The target was an Orc1-like AAA ATPase domain-containing protein from Ustilaginomycotina.

Target sequence: MSGASSNLTERMDLPGHEQTRQFVQQTGAATFTLDGERGTGKSQLCAQQADGRFTCVEIALEAKSLFSTMQSLNFFCTLPQDPAKTHINCQRIPSS

Starting minibinder sequence: NGGERRRREALENARLAELLEFQQAEAELISIETLKSLIRLYRRLAREHRRAGSTKWLIAQFAETAKVKKRVRRRKMREAAAAQ

The predicted pose of the binder on its target:
């Protein structure tokens, strides 16, 4: 247990931000999906590989925080075309 | 058929509202200069997708995001000026 937090969730903000950065760097993927239930303090981040396979990790961030982290890493994040889907798509912004 | 359309539009509106909440929260964390660049990017994406005939749903996501970021940038500029 990493010690008492003042909030009621088991959020790990700083480690989750760095974990996200490392996952994005290690996978090198241009497309990710993120999904997290509000209030749980955690989300799933999945890298979409070129062959269509997914590599997923659990990140100790609320979906809103993970969204901000992904956009800070040069991605833009959009909703899927089907509004019944709960995930968000994040695509790397082309560098030129 | 009208009921099915209203259900889909309600889902779309709820999801868009959640996206814009996320975009607002992110915009609060970034600089006035970065916001200016992002506003231009999202406006360009909306125009490109509109020209390409993309769904109104996708176009709205980009156009509304640009509006949220512009609103936040304007407020940040006012606060920076008042702090001088």
């Amino acid at each position: 247990m990493s010690g008492a937090s003042s909030n009621l969730t088991e959020r790990m903000d700083l480690p989750g931000h760095e974990q996200t950065r490392q996952f994005v760097q290690q996978t090198g993927a241009a497309t990710f999906t993120l999904d997290g239930e509000r209030g749980t303090g955690k989300s799933q981040l999945c890298a979409q590989q070129a062959d269509g396979r997914f590599t997923c990790v659990e990140i100790a961030l609320e979906a809103k925080s993970l969204f901000s982290t992904m956009q800070s890493l040069n991605f833009f994040c959009t909703l899927p075309q089907d509004p019944a889907k709960t995930h968000i798509n994040c695509q790397r912004i082309p560098s030129s | 058929n009208g009921g099915e359309r209203r259900r889909r539009e309600a889902l779309e509106n709820a999801r868009l509202a959640e996206l814009l909440e996320f975009q607002q929260a992110e915009a609060e964390l970034i600089s006035i200069e970065t916001l200016k660049s992002l506003i231009r990017l999202y406006r360009r994406l909306a125009r490109e997708h509109r020209r390409a005939g993309s769904t109104k749903w996708l176009i709205a996501q980009f156009a509304e995001t640009a509006k949220v970021k512009k609103r936040v940038r304007r407020r940040k500029m006012r606060e920076a000026a008042a702090a001088q």

Every structure and every effect described here came from computational prediction, and none was measured.

Round 1 made three edits, one in each binder helix: Glu26Phe, Leu45Phe and Trp57Phe. Glu26 had rested on the target's Ser68 and hydrogen-bonded to its Gln71, while Leu45 had grazed its Phe76. Trp57 had lain against target Leu79 and Gln81, hydrogen-bonding to the Pro80 backbone. There was reason to expect much weaker binding, so the starting design remained the reference, the design to beat. No reliable pose emerged to show why.

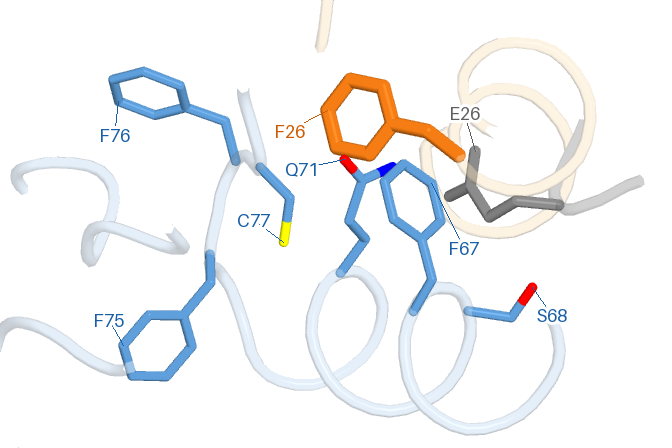
Glu26Phe near target Ser68 and Gln71, overlaid on the earlier pose, with the old side chain gray, the new one orange and target residues blue. The close-ups each come from a single predicted structure, whose polar contacts are dashed; only those that persist from model to model count as bonds in the text.

Round 2 combined Glu26Phe and Trp57Tyr with Ala46Val, at a second-helix position without lasting target contact. These edits were predicted to render the binder far less potent at binding than the reference. Again the variant could not be placed reliably. Both rounds shared Glu26Phe, but neither isolated it.

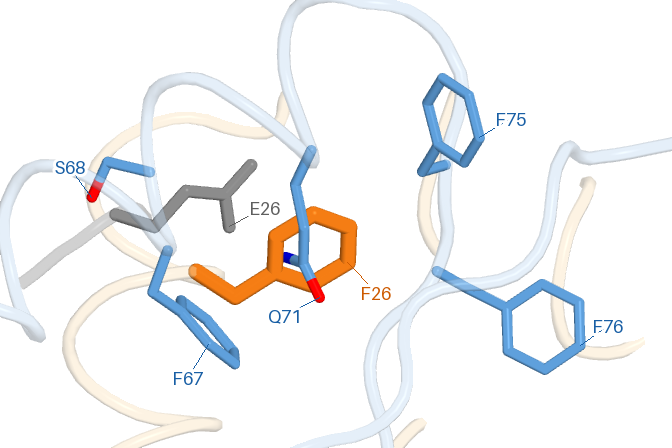
Glu26Phe overlaid on the earlier pose, beside target Phe67, Ser68 and Gln71.

Round 3 looked at Trp57Phe alone, changing the third-helix ring that met target Leu79, Pro80 and Gln81. The predicted call was greatly enhanced binding, and this became the reference. Phe57 kept Leu79 but gave up the backbone hydrogen bond, while the binder's loop residue Thr55 now settled against target Gln81. The smaller ring probably fitted this target loop more comfortably.

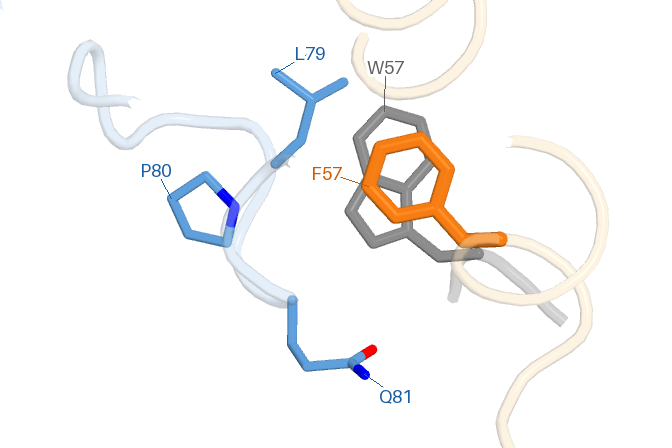
Trp57Phe beside target Leu79, Pro80 and Gln81.

Round 4 tried Lys69Phe in the third helix, where the lysine had only brushed target Gln71. Weaker binding was computed, and the edit was dropped. Phe69 found no steady partner. Binder Glu26 switched its hydrogen bond from target Gln71 to Ser68, and binder Glu21 stopped leaning on target Lys64, so the cost may have been indirect.

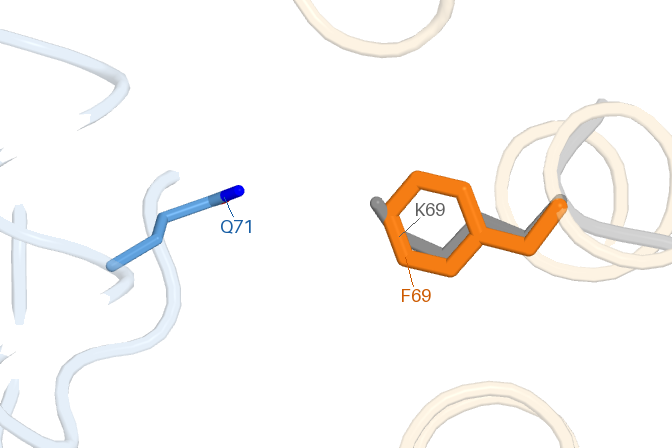
Lys69Phe with target Gln71.

Round 5 joined Lys69Phe with Thr55Ser and Phe57Tyr. Thr55 had both touched and hydrogen-bonded to target Gln81, and Phe57 had covered target Leu79. There was reason to expect weaker binding, and the reference stood. Tyr57 reached Leu79 and Gln81, but Ser55 made no lasting contact. The previous round's changes at binder Glu21 and Glu26 recurred, suggesting that Lys69Phe contributed again.

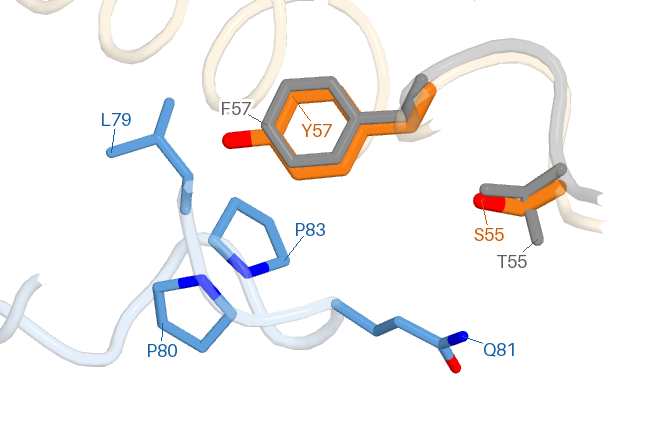
Phe57Tyr and Thr55Ser near target Leu79, Pro80 and Gln81.

Round 6 brought together Glu26Phe, Leu45Phe and Thr55Ser. On the target, Glu26 had engaged Ser68 and Gln71, Leu45 had met Phe76, and Thr55 had held Gln81. The edits were predicted to render the binder more potent at binding, and all three entered the reference. Phe26 spread across target Ser68, Gln71 and Ser72, Phe45 met Phe76, and Ser55 kept the hydrogen bond to Gln81. Binder Tyr42 lost its bond to Gln71.

Broader aromatic packing plausibly helped. Yet this design differed from the poorly rated round 1 variant only by Thr55Ser, a strong dependence on context that the contacts did not explain.

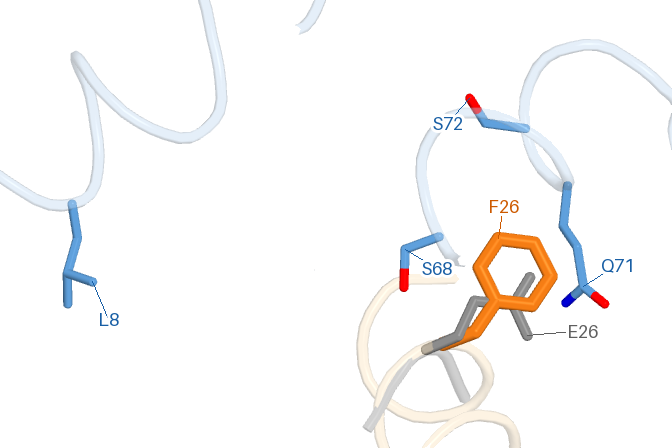
Glu26Phe beside target Ser68, Gln71 and Ser72.

Round 7 looked at Leu16Ile and Phe26Leu in the first helix, with Phe62Leu in the third. Leu16 had skimmed target Leu79, Phe26 had covered the target helix around Gln71, and Phe62 had rested on target strand residues Phe76 and Thr78. The predicted call was sharply reduced binding, so none was kept. Ile16 behaved much as before, but Leu26 missed target Ser72 and Leu62 scarcely reached the strand. The leucines seemed to be poor substitutes for broad, flat rings.

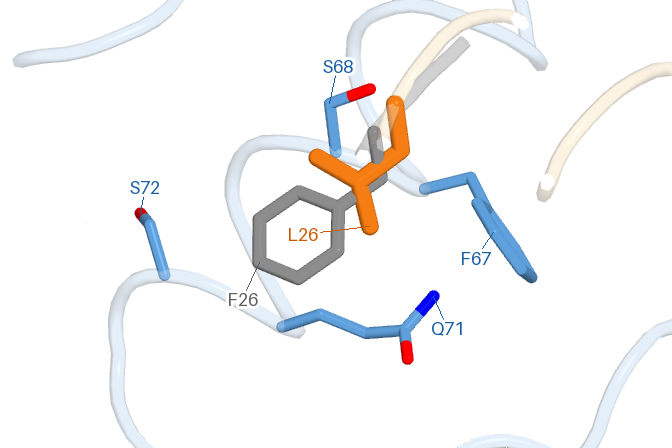
Phe26Leu with target Phe67, Ser68, Gln71 and Ser72.

Round 8 combined Asn13Asp and Leu29Gln, both in the first helix, with Phe57Tyr. Asn13 had lacked a steady partner, Leu29 had brushed target Met12 and Ser68, and Phe57 had sat on target Leu79. Essentially unaltered binding was computed, and the reference stayed. Asp13 remained unengaged, Gln29 grazed Ser68, and Tyr57 added target Gln81. Positions 13 and 29 were probably too peripheral for these edits to matter.

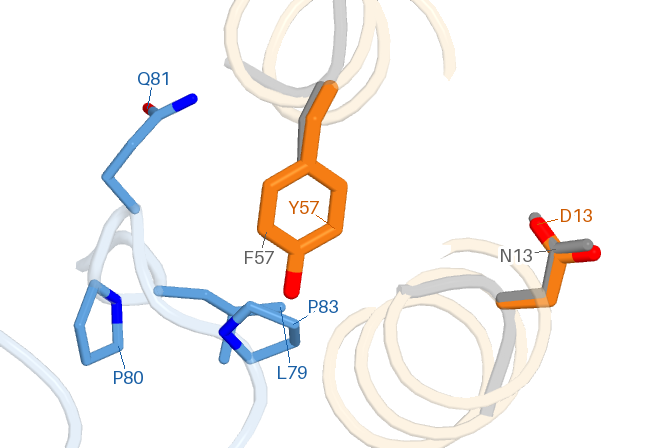
Phe57Tyr and Asn13Asp, shown with target Leu79, Gln81 and Pro83.

Round 9 put Glu12Met, Arg15Pro and Phe22Glu into the first helix. Glu12 had touched target Pro83. Arg15 had lain along target Leu79, Pro83 and Thr86, hydrogen-bonding to the backbone of Lys85, Thr86 and His87. Phe22 had nestled among target Ala63, Lys64, Phe67 and Ile88. There was reason to expect far weaker binding, and the edits were discarded.

The binder shifted, with Met12 leaving Pro83, Pro15 merely grazing Leu79, and Glu22 keeping only Lys64 and Phe67. Proline cannot donate arginine's hydrogen bonds and tends to disrupt helices, while glutamate brings charge to a largely nonpolar patch. Either could have been costly.

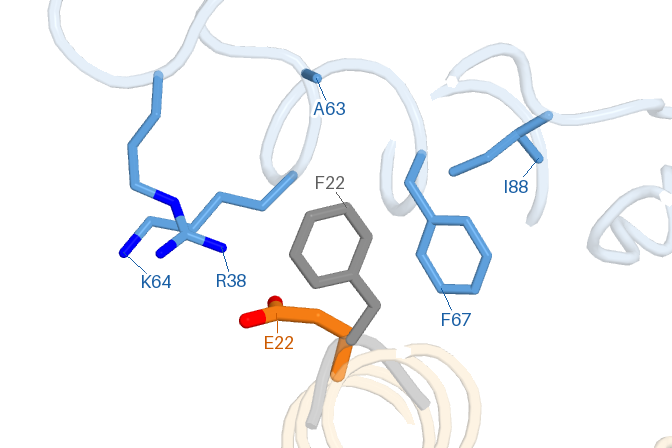
Phe22Glu among target Ala63, Lys64, Phe67 and Ile88.

Round 10 tried Leu11Phe and Phe22Leu in the first helix, with Tyr42Val in the second. Leu11 had leaned on target Pro83, Phe22 had filled the patch by target Phe67, and Tyr42 had lightly touched target Gln71, Phe76 and Cys77. The edits were predicted to leave the binder much less potent at binding, and were set aside. With no trustworthy pose, lost aromatic packing was only a possible cause.

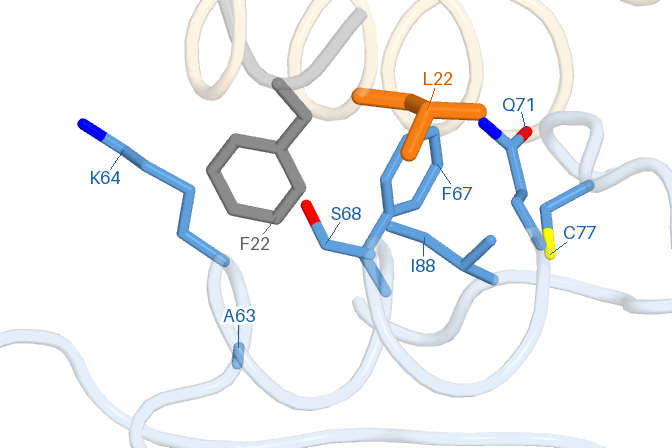
Phe22Leu overlaid on the earlier pose, near target Ala63, Lys64, Phe67 and Ile88.

Round 11 looked at Phe22Tyr alone, at the ring contacting target Ala63, Lys64, Phe67 and Ile88. The predicted call was no appreciable change in binding, so phenylalanine stayed. Tyr22 retained all those partners, suggesting that the site could accommodate a hydroxyl as long as the six-membered ring remained.

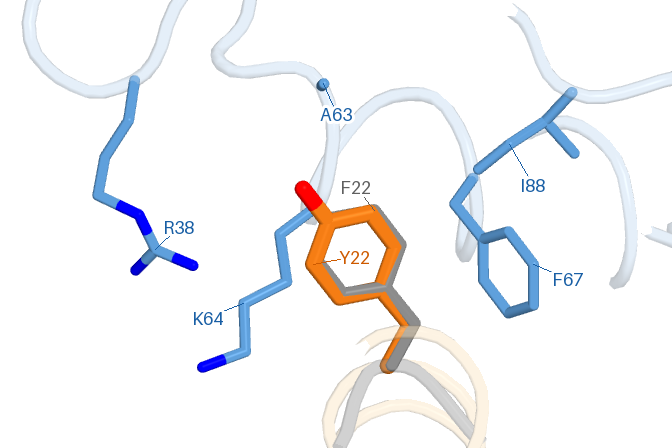
Phe22Tyr among target Ala63, Lys64, Phe67 and Ile88.

Round 12 made Leu11Trp, Phe57Gln and Phe62Val. On the target, Leu11 had met Pro83, Phe57 had met Leu79, and Phe62 had spanned Phe76 and Thr78. Weaker binding was computed, and the reference held. Trp11 stayed on Pro83, although binder Arg15 lost that contact. Gln57 only skimmed the target loop, and Val62 kept Phe76 without Thr78. Thinner nonpolar packing from the third helix was a likely contributor.

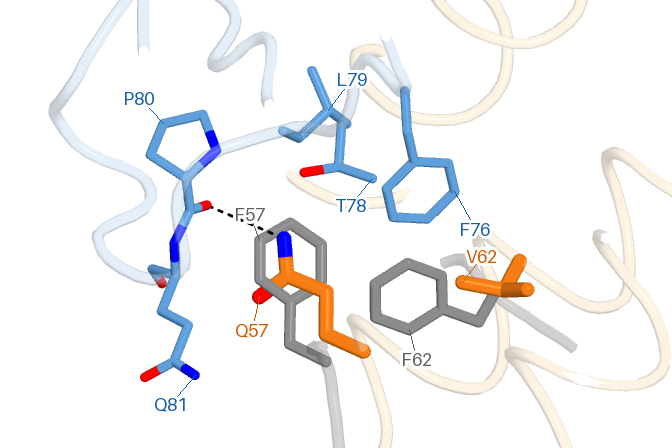
Phe57Gln and Phe62Val near target Phe76, Thr78, Leu79 and Gln81.

Round 13 combined Phe22His, Phe26Tyr and His49Glu. Both phenylalanines had lain along the target helix running through Lys64 and Gln71, while His49, in the binder's second helix, had made no steady contact. There was reason to expect weaker binding, and nothing was carried forward. Tyr26 kept its predecessor's partners and Glu49 remained unengaged. His22, however, lost target Ala63 and Ile88, and binder Glu21 lost its salt bridge to Lys64. The smaller, more polar histidine was the likeliest cause, though it was not tested alone.

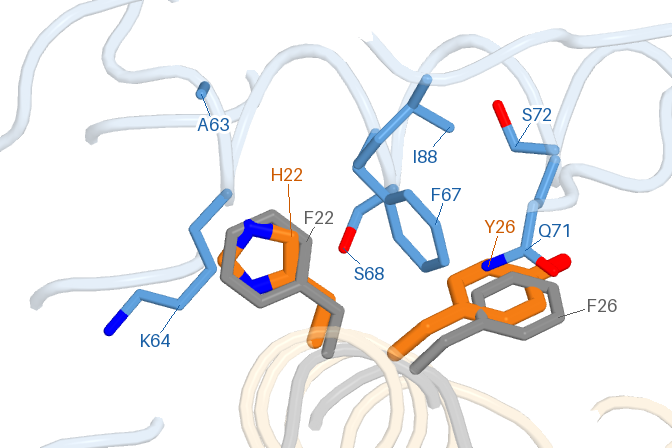
Phe22His and Phe26Tyr with target Lys64, Phe67, Ser68 and Gln71.

Round 14 isolated Phe57Tyr, at the ring resting on target Leu79. The edit was predicted to leave the binder about equally potent at binding, and the reference was retained. Tyr57 kept Leu79 and also reached target Gln81, an extra contact that apparently brought little net benefit.

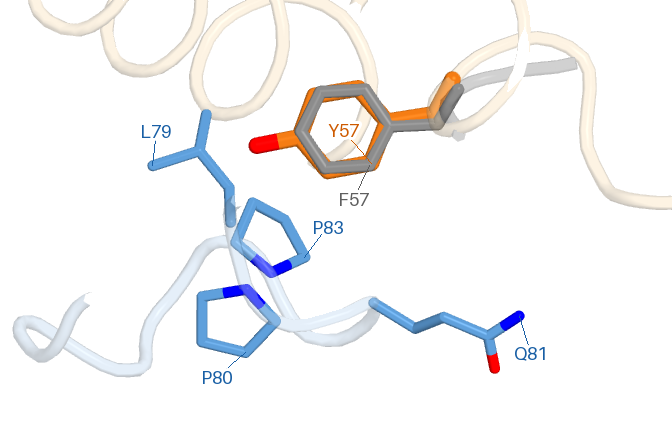
Phe57Tyr beside target Leu79, Pro80 and Gln81.

Round 15 looked at Leu16Phe, where the first-helix leucine had just reached target Leu79. The predicted call was much the same binding, so leucine stayed. Phe16 still only grazed Leu79, while binder Arg15 and Glu21 lost their packing against target Pro83 and Lys64, respectively. The added bulk seemed to find nothing useful to fill.

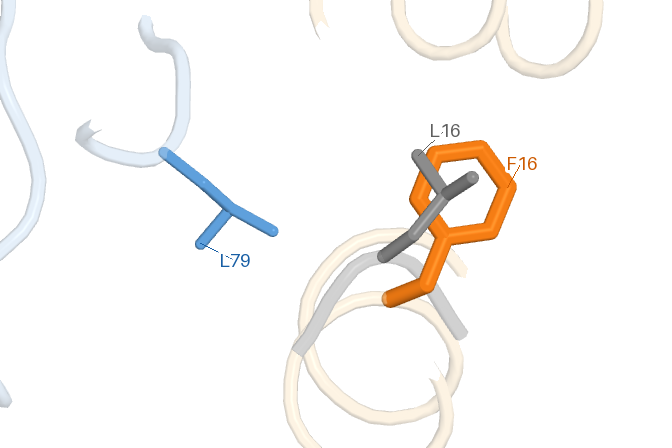
Leu16Phe with target Leu79.

Round 16 tested Phe26Leu alone, replacing the ring over target Ser68, Gln71 and Ser72. Much weaker binding was computed, and Phe26 stayed. Leu26 fell short of Ser72, and binder Glu21 lost its salt bridges to target Arg38 and Lys64. Binder Tyr42 regained its hydrogen bond to Gln71, evidently without compensating. In this background, the ring may have helped seat the first helix.

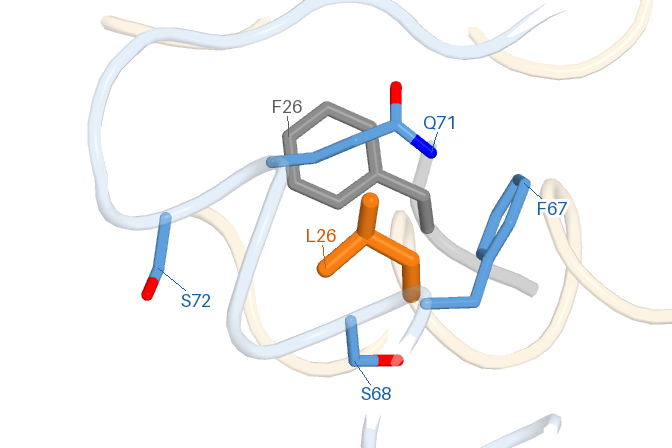
Phe26Leu beside target Ser68, Gln71 and Ser72.

The best design overall was therefore the one from round 6, carrying Glu26Phe, Leu45Phe, Thr55Ser and Trp57Phe. It was predicted to bind far better than the starting design, with a confidently modelled interface.

Final sequence: NGGERRRREALENARLAELLEFQQAFAELISIETLKSLIRLYRRFAREHRRAGSSKFLIAQFAETAKVKKRVRRRKMREAAAAQ

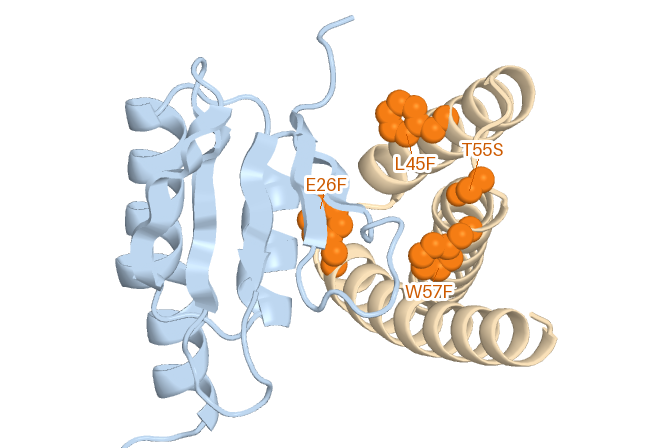
The whole final complex, with the target pale blue, the binder pale orange and side chains that differ from the start as orange spheres.

The predictions favored a binder with aromatic rings against the target's helix, strand and loop. Binder position 22 suited phenylalanine or tyrosine beside target Phe67 and Ile88. Position 57 suited the same pair on target Leu79, where phenylalanine did far better than tryptophan. Position 26 strongly preferred phenylalanine to leucine, although that ring was part of an improvement only alongside binder Phe45, Ser55 and Phe57. Binder Phe45 and Phe62 covered target Phe76, and the combinations that shrank position 62 fared worse.

Around those rings, the favored design kept its polar anchors: Arg15 on the target backbone from Lys85 to His87, Glu21 paired with target Arg38 and Lys64, Gln23 on target Gln71, Ser55 on target Gln81, and Gln61 on the backbone of target Leu79. The predictions argued directly against leucine at binder position 26 and phenylalanine at 69. Less certainly, because the edits came in groups, they discouraged proline at 15, glutamine at 57, and smaller or charged side chains at 22.